Student: How does a binder grip a site that combines an exposed strand edge, which needs backbone hydrogen bonds, with a hydrophobic patch ringed by polar loops? The target is a DUF3048 C-terminal domain-containing protein from Nocardioides, and the binder is an 81-residue minibinder.

Target: MGHRGRPPQGGKATSLTADFGNHSTSWQYQGGTYVNTNSYAAQGDQFPADSVLVMRVKVGDAGYRDPAGYPVPETKFEGTGAALLFHGGRVVRGTWEKDGLTGTIQLSTKDGELTVPAGHVWVELVPAVNGDVTFAK

Starting binder: MNFDKYDELKFDIKTKKITLLGKSLDPEDEKDKKKIEILKRHIIAGSKIMDSDQVIIETPNLDIVIIKEPEGILKVYYKFR

Backbone model:
């Protein structure tokens, strides 16, 4: 159950980087939202996130090849994995679970259910094996 | 994020039907059929994020922006990298 009008409890985390292996995306908590800080952010836009949800996921074969001839990966988000929810300048560590195509993504911690707060959400499907997520207080 | 380098589709939540609005994917091409199926799986997952009317999904090779519209329609911008 999410916090109505309150941020999730957790340790301080005012910046994070999601490393997908082939690229990374960096965020800074500024003025109540997360702002992309990659060097190319000025080319794209300023699309702030109220929450950033990192899901550590298995990666399979998409069944086709890229222009260089390499197999293209496909993120798999059925089953379970580690999760980090960034909101309000804090991070909560937990577990995501999704049962089948039509199931909802359920998040939990040792203390019970964790809900993504209302607003704009970025979901980072970070490979569990070759990816990484780092953050700083 | 601007959408200059994204293509566009609509997704009907009730029927699970994809309507391609751009030309980056050909529904008769076997490689593109696989891409369309990947998009469908991610769109369905993203549509299940409760309490959000706008969800962005970033993966190693795919970016998807999902925007809820009236009558069970999702407007979707996507880019394969």
């Amino acid at each position: 159950m999410g916090h109505r009008g309150r941020p999730p409890q957790g340790g301080k985390a005012t910046s994070l980087t999601a490393d997908f292996g082939n690229h990374s995306t960096s965020w800074q908590y500024q003025g109540g939202t997360y702002v992309n800080t990659n060097s190319y952010a000025a080319q794209g836009d300023q699309f702030p996130a109220d929450s950033v949800l990192v899901m550590r996921v298995k990666v399979g074969d998409a069944g086709y090849r890229d222009p260089a001839g390499y197999p293209v990966p496909e993120t798999k988000f059925e089953g379970t994995g580690a999760a980090l929810l960034f909101h309000g300048g804090r991070v909560v560590r937990g577990t995501w679970e999704k049962d089948g195509l039509t199931g909802t993504i359920q998040l939990s911690t040792k203390d019970g259910e964790l809900t993504v707060p209302a607003g704009h959400v970025w979901v980072e499907l970070v490979p569990a094996v070759n990816g990484d997520v780092t953050f700083a207080k | 994020m601007n959408f200059d380098k994204y293509d566009e589709l609509k997704f009907d939540i009730k029927t699970k039907k994809i309507t391609l609005l751009g030309k980056s994917l050909d529904p008769e091409d076997e490689k593109d059929k696989k891409k369309i199926e990947i998009l469908k799986r991610h769109i369905i997952a993203g549509s299940k994020i409760m309490d959000s009317d706008q969800v962005i999904i970033e993966t190693p090779n795919l970016d998807i922006v999902i925007i809820k519209e009236p009558e069970g329609i999702l407007k979707v911008y996507y880019k394969f990298r």

Tutor: The structures and binding effects described here may be plausible, but all are computed, not measured. The binder's third strand pairs with the target's backbone at Val121, Val123 and Leu125, while its first helix runs past target Tyr64, Glu74, Phe77 and Ile105. Each mutant is compared with the template, the best design so far.

Student: What comes of changing lysine 34 to asparagine, aspartate 53 to asparagine and glutamate 58 to lysine?

Tutor: Predicted binding is far weaker. On the binder's third strand, Glu58 hydrogen-bonds to target His23 and Thr25; lysine keeps the backbone pairing but loses both bonds. Binder Asn34 also loses touch with target Gly63, and position 53 hardly engages either way. The blame cannot be assigned to one change.

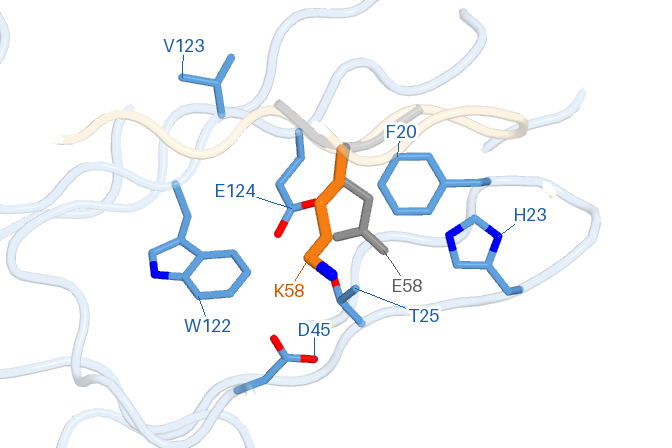
Glutamate 58 to lysine, with the old side chain gray, the new one orange, and target residues including His23, Thr25 and Trp122 blue. Only one of the repeated predictions is pictured each time, with dashes for its possible hydrogen bonds; the discussion ignores those that don't recur across predictions.

Student: And lysine 31 to phenylalanine, isoleucine 38 to asparagine and threonine 59 to isoleucine?

Tutor: This mutant is predicted to bind much worse. The new ring reaches beyond target Tyr64 to Asp66, Pro67 and Val72, but binder Asn38 gives up isoleucine's contacts with target Ala62 and Glu74, and binder His42 loses its hydrogen bond to target Thr75. Position 59 stays against target Leu125. The helix may sit less snugly.

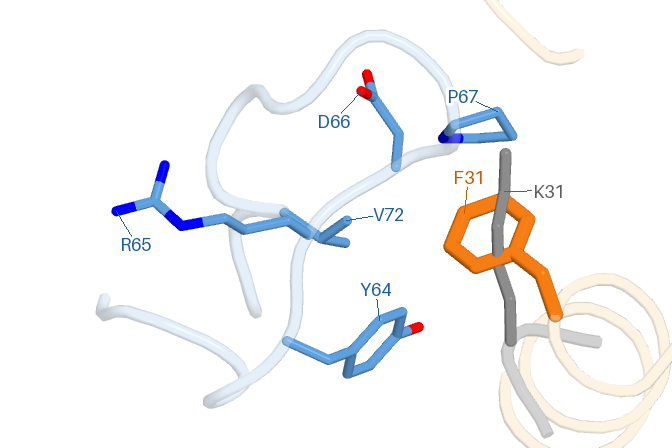
Lysine 31 to phenylalanine, beside target Tyr64, Asp66, Pro67 and Val72.

Student: What about lysine 48 to glutamine?

Tutor: Predicted affinity is about the same. On the helix, glutamine still rests against target Thr104 and adds hydrogen bonds to the backbone of Gly103 and Ile105. Such bonds may only repay the cost of displacing water.

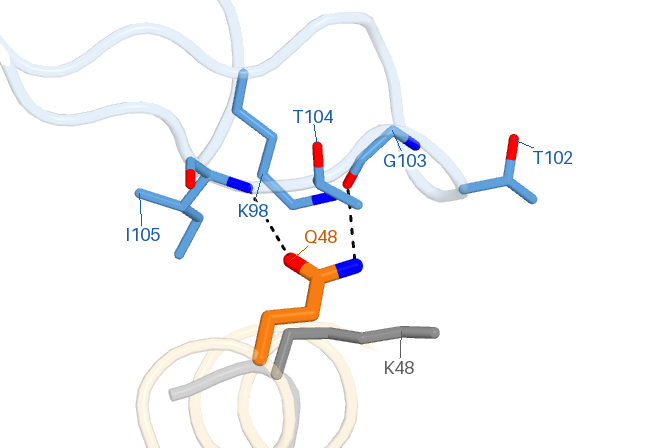
Lysine 48 to glutamine, near target Gly103, Thr104 and Ile105.

Student: How does glutamate 58 to phenylalanine fare?

Tutor: It is far inferior by the score. Phenylalanine preserves the strand pairing and the packing against target Phe20, Thr25, Trp122 and Glu124, but cannot hydrogen-bond to His23 and Thr25. This template seems to depend on those bonds, even though they place glutamate near the like charge of target Glu124.

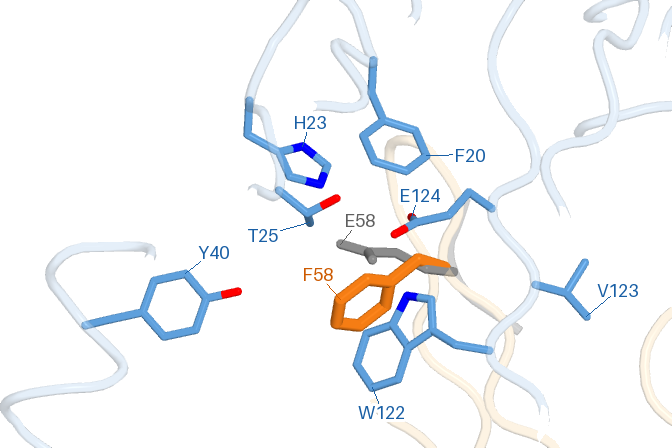
Glutamate 58 to phenylalanine, among target Phe20, His23, Thr25 and Glu124.

Student: Suppose we change lysine 34 to alanine, arginine 41 to lysine and proline 60 to aspartate?

Tutor: Predicted affinity falls. In a binder loop, Pro60 nestles against target Phe20, Thr75 and Pro127, contacts that aspartate lacks. Binder Lys41 keeps the salt bridge to target Glu74, but Ala34 leaves target Gly63 and binder His42 again loses its hydrogen bond. Losing the proline ring is a plausible cause, though not an isolated one.

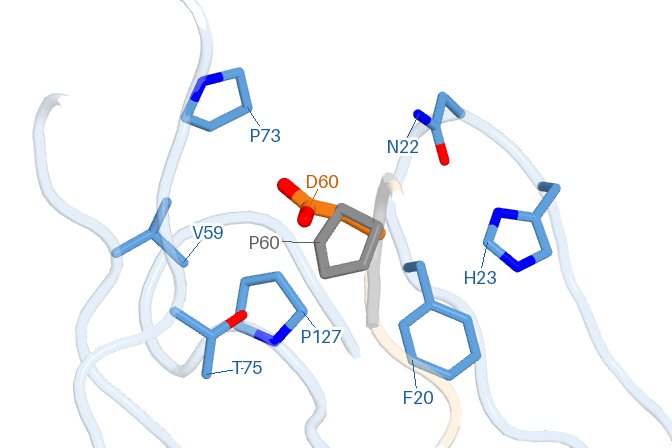
Proline 60 to aspartate, near target Phe20, Asn22, Thr75 and Pro127.

Student: Phenylalanine 80 to tyrosine?

Tutor: Predicted binding hardly moves. Either ring, on the binder's fifth strand, only grazes target Tyr64.

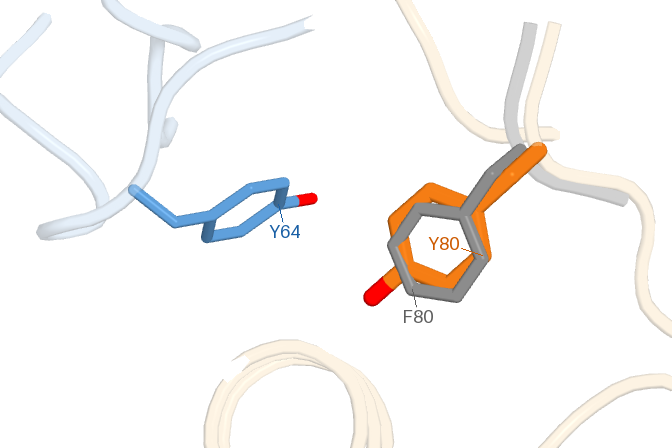
Phenylalanine 80 to tyrosine, with target Tyr64.

Student: What does lysine 48 to arginine do?

Tutor: It is level with the template by the score. Arginine trades contact with target Thr104 for packing and a backbone hydrogen bond at Thr102, apparently an even exchange.

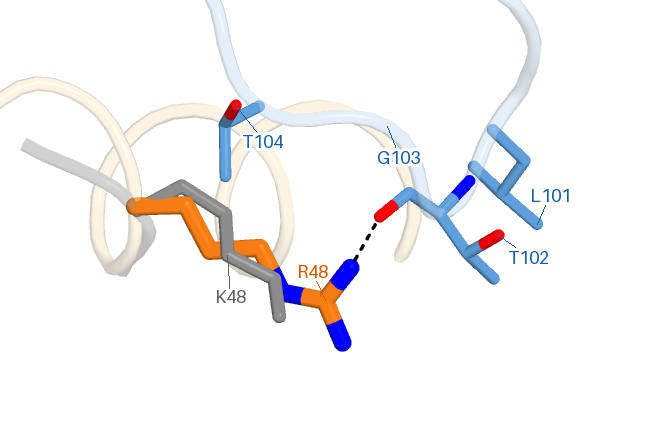
Lysine 48 to arginine, beside target Thr102 and Thr104.

Student: And isoleucine 57 to glutamate?

Tutor: That is predicted to bind worse. Ile57, on the binder's pairing strand, lies against target Leu125, whereas glutamate only brushes Phe77, Val123 and Leu125. A carboxylate probably suits these greasy neighbours poorly. Elsewhere, binder Lys34 gains a salt bridge to target Glu74, while binder His42 loses its hydrogen bond.

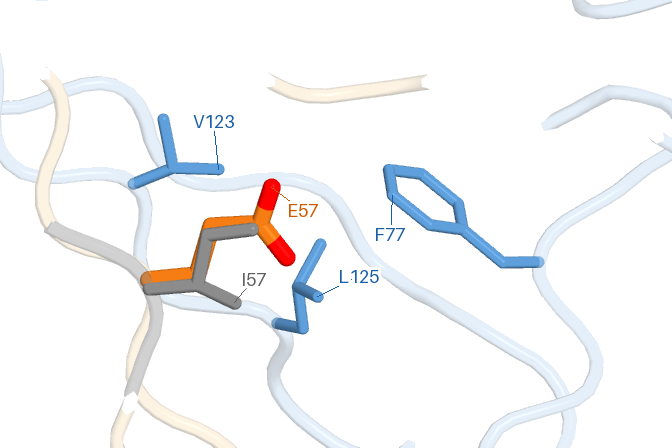
Isoleucine 57 to glutamate, facing target Phe77, Val123 and Leu125.

Student: What of isoleucine 38 to leucine, serine 52 to alanine and glutamine 54 to asparagine?

Tutor: Predicted affinity holds steady. Binder Leu38 still meets target Glu74. The hydrogen bonds from positions 52 and 54 to the backbone of target Gly119 and Val121 disappear, but the asparagine bonds to target His120 and touches Phe47, which may compensate.

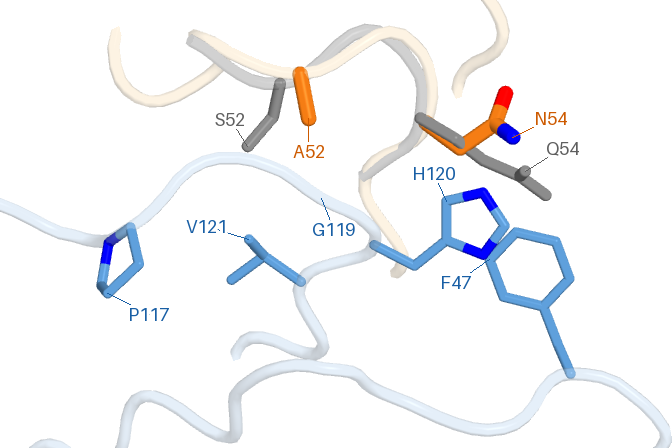
Glutamine 54 to asparagine and serine 52 to alanine, near target Phe47, Gly119 and His120.

Student: How about alanine 45 to leucine?

Tutor: Predicted binding is stronger, and this mutant becomes the template. From the helix, alanine reaches only target Phe77; leucine also reaches Met55, Lys98 and Leu125. The larger nonpolar side chain probably fills space left open over the hydrophobic patch. Binder Asp53 also gains a hydrogen bond to target His120, and binder Val55 meets target Val121.

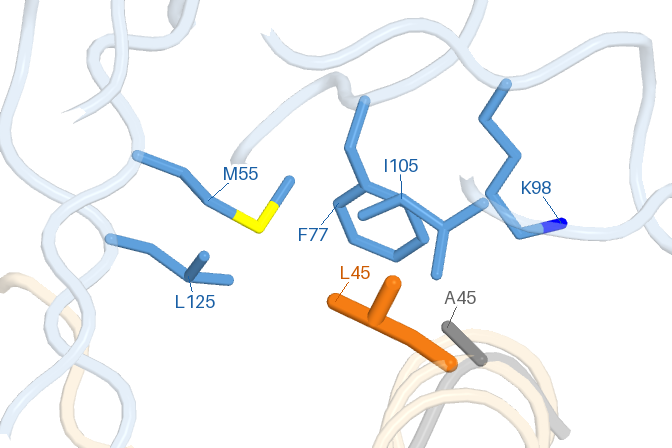
Alanine 45 to leucine, among target Met55, Phe77, Lys98 and Leu125.

Student: What happens with lysine 48 to glutamine, isoleucine 49 to leucine and aspartate 51 to asparagine?

Tutor: Predicted affinity rises, so all three join Leu45 in the template. Binder Asp51 merely rests against target Ala118, whereas asparagine also touches Pro117 and hydrogen-bonds to the backbone of Val116 and Gly119. Binder Gln48 bonds to the backbone of target Gly103 and Ile105 in place of Thr102, and binder Leu49 keeps isoleucine's contacts with target Leu53, Ile105 and Val123. Since the glutamine alone is neutral in the starting binder, the asparagine is a tempting explanation, but the changes may work together.

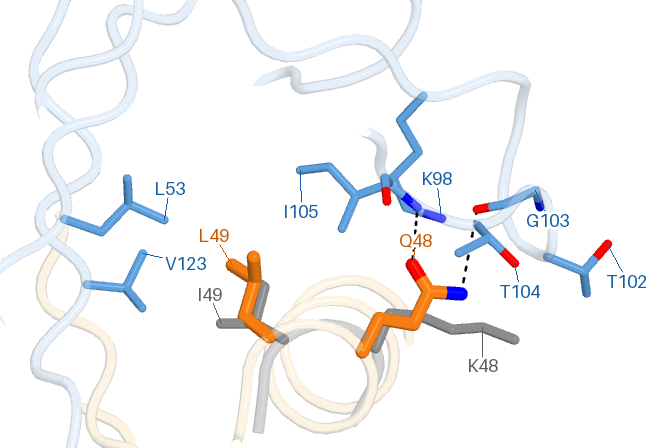
Isoleucine 49 to leucine and lysine 48 to glutamine, with target Leu53, Gly103, Ile105 and Val123.

Student: And isoleucine 57 to leucine, glutamate 58 to leucine and threonine 59 to aspartate?

Tutor: The mutant is predicted to bind about as well as the template, which stays. Binder Leu57 remains hydrophobic, shifting from target Leu125 to Val123. Position 58 loses its bonds to target His23 and Thr25, while binder Asp59 gains one to target Thr75. Either that compensates, or this template needs the glutamate less.

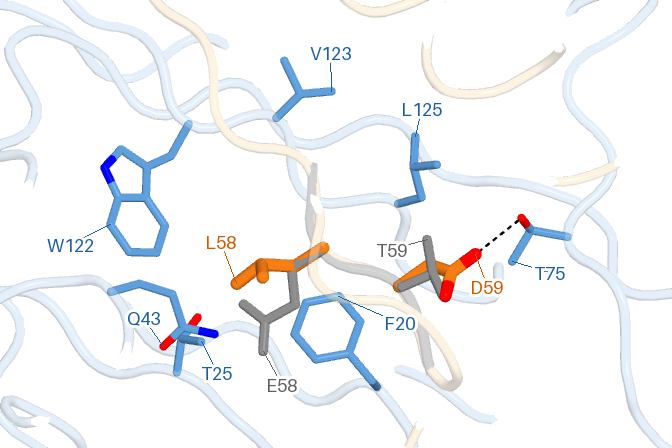
Glutamate 58 to leucine and threonine 59 to aspartate, near target Phe20, Thr75, Trp122 and Leu125.

Student: Asparagine 2 to histidine?

Tutor: Predicted binding is essentially unchanged. The binder loses a backbone hydrogen bond to target Asp45, and histidine only skims target Gln43, so this terminal contact seems to matter little.

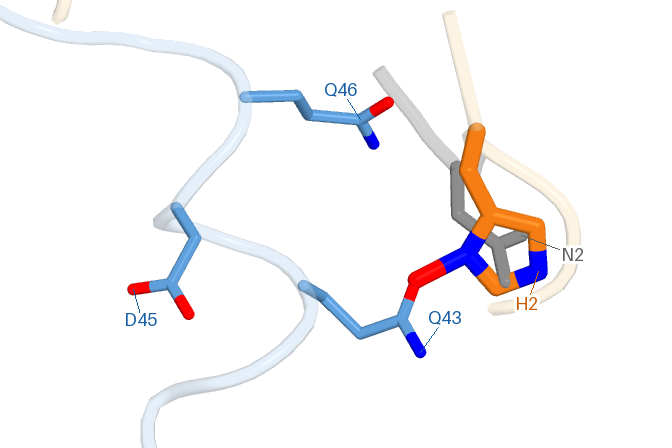
Asparagine 2 to histidine, beside target Gln43, Asp45 and Gln46.

Student: What about arginine 41 to asparagine, aspartate 53 to tyrosine and arginine 81 to lysine?

Tutor: By the score, it is roughly a tie. Binder Asn41 gives up the salt bridge to target Glu74 but still contacts Phe77 and Leu101. The tyrosine keeps a hydrogen bond to target His120, and the lysine makes one to target His23. The salt bridge looks dispensable, at least in this company.

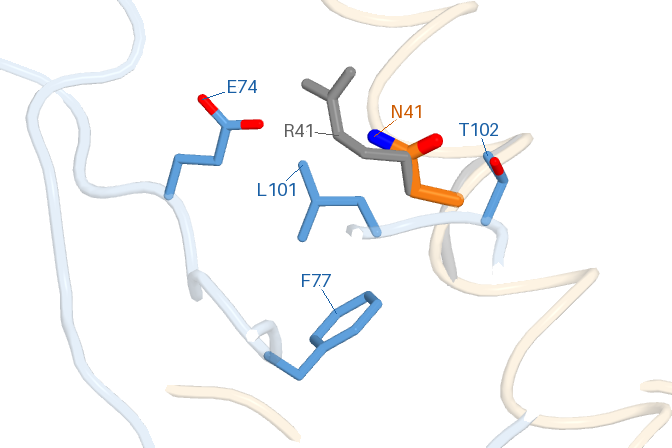
Arginine 41 to asparagine, with target Glu74, Phe77 and Leu101.

Student: And arginine 41 to lysine, serine 52 to glycine and isoleucine 56 to valine?

Tutor: Predicted affinity stays about where it is. Binder Lys41 retains the bridge to target Glu74, though close to the positive Lys76. Glycine loses the hydrogen bond to target Gly119, and valine loses target Phe47 while keeping Trp122 and the strand pairing. Together these losses appear tolerable.

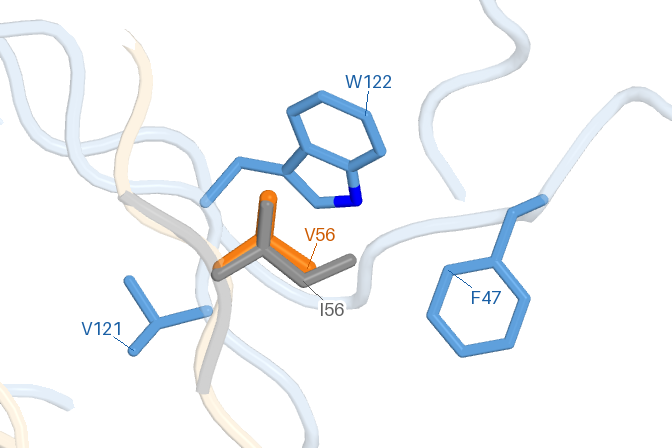
Isoleucine 56 to valine, near target Phe47, Val121 and Trp122.

Student: How do lysine 35 to glutamine, isoleucine 56 to valine and glutamate 58 to lysine fare?

Tutor: There is no real shift in predicted binding. Binder Gln35 adds a hydrogen bond to target Tyr64, and both strand residues stay paired, but binder Lys58 lacks the bonds to target His23 and Thr25. That same lysine appears in a far inferior mutant of the starting binder, so its effect may depend on the rest of the interface.

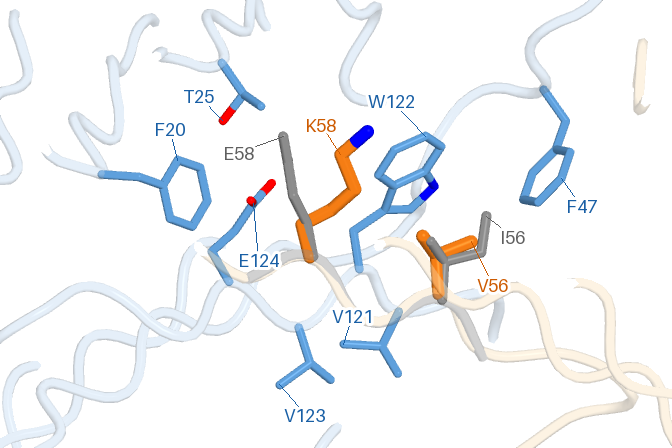
Glutamate 58 to lysine and isoleucine 56 to valine, with target Phe20, Phe47, Trp122 and Glu124.

Student: What does isoleucine 56 to valine do alone?

Tutor: It is predicted to bind much like the template. Though one carbon smaller, valine here touches both target Phe47 and Trp122 and keeps the backbone bonds to Val121 and Val123.

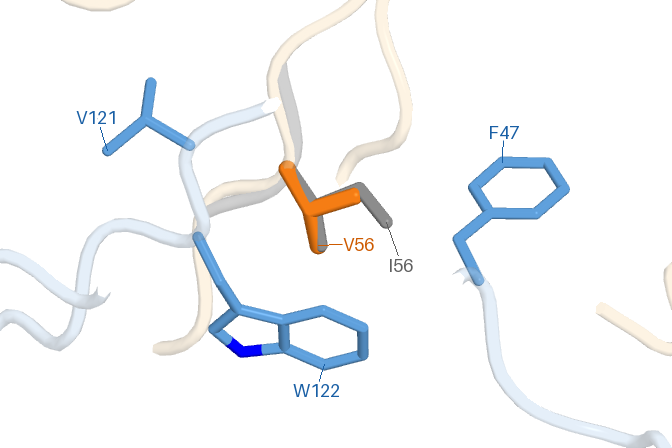
Isoleucine 56 to valine, beside target Phe47, Val121 and Trp122.

Student: Then lysine 31 to isoleucine, leucine 49 to valine and isoleucine 56 to lysine?

Tutor: The mutant is comparable by the score. Binder Ile31 stays on target Tyr64, and the shorter Val49 keeps target Leu53 and Ile105 but misses Val123. Binder Lys56 preserves the pairing and lies against target Phe47 and Trp122, presumably using its hydrocarbon stem.

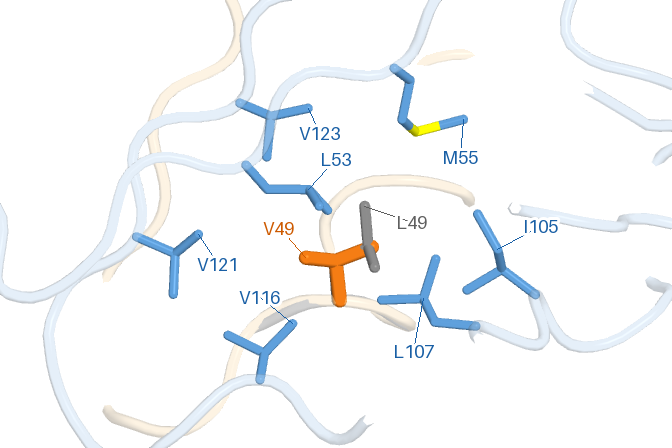
Leucine 49 to valine, among target Leu53, Ile105 and Val123.

Student: And glutamate 58 to arginine?

Tutor: Predicted affinity is little altered. Arginine loses glutamate's side-chain hydrogen bonds but leans on target Phe20, His23 and Trp122, and avoids the like charge of Glu124. The backbone of binder Thr59 and Pro60 now bonds to target His23, perhaps making up the difference.

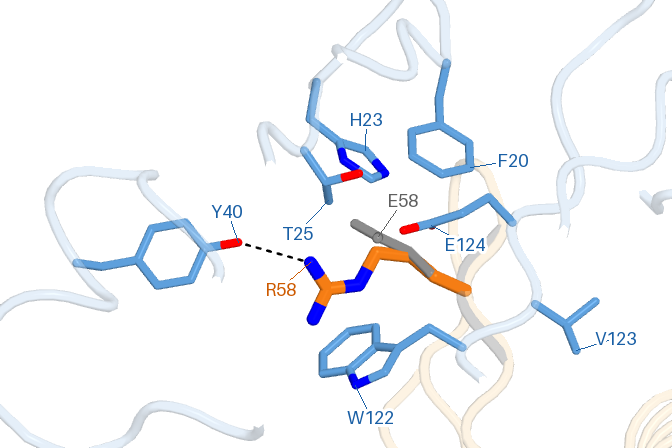
Glutamate 58 to arginine, near target Phe20, His23, Trp122 and Glu124.

Student: Which design comes out best overall?

Tutor: The one carrying alanine 45 to leucine, lysine 48 to glutamine, isoleucine 49 to leucine and aspartate 51 to asparagine. It is predicted to bind far better than the starting binder, with a confidently modelled interface.

Final binder: MNFDKYDELKFDIKTKKITLLGKSLDPEDEKDKKKIEILKRHIILGSQLMNSDQVIIETPNLDIVIIKEPEGILKVYYKFR

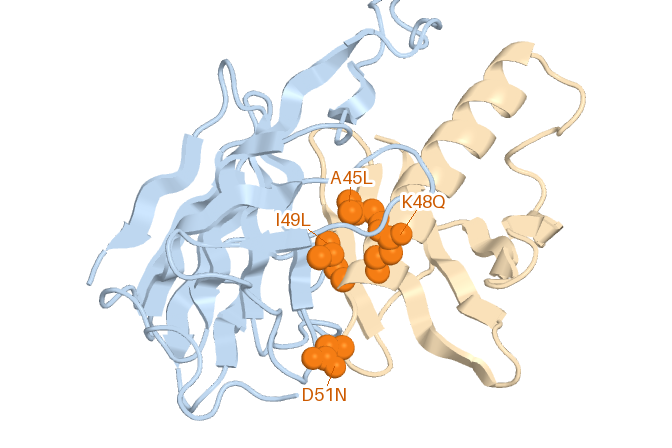
The whole final complex, with the target pale blue, the binder pale orange and side chains that differ from the start as orange spheres.

Student: So what does this target want from a binder?

Tutor: The predictions favor a strand paired along target Val121 to Leu125, beside a helix that covers the hydrophobic patch. The clearest gain is leucine at binder position 45, reaching target Met55, Phe77 and Leu125. They also favor, as a group, an aliphatic residue at binder position 49 and neutral amides at 48 and 51 that bond to the target's loop backbone.

On the binder, keep position 57 hydrophobic and avoid a carboxylate there. Nonpolar residues at 38 and 60 look prudent, though that evidence comes from combined changes. Glutamate is the safe choice at 58: phenylalanine sharply weakens predicted binding in the starting binder, while the improved template accepts arginine and, alongside other changes, leucine or lysine. Positions 2, 41, 52, 56 and 80 appear more forgiving, with the backbone pairing at 56 intact in every variant tried.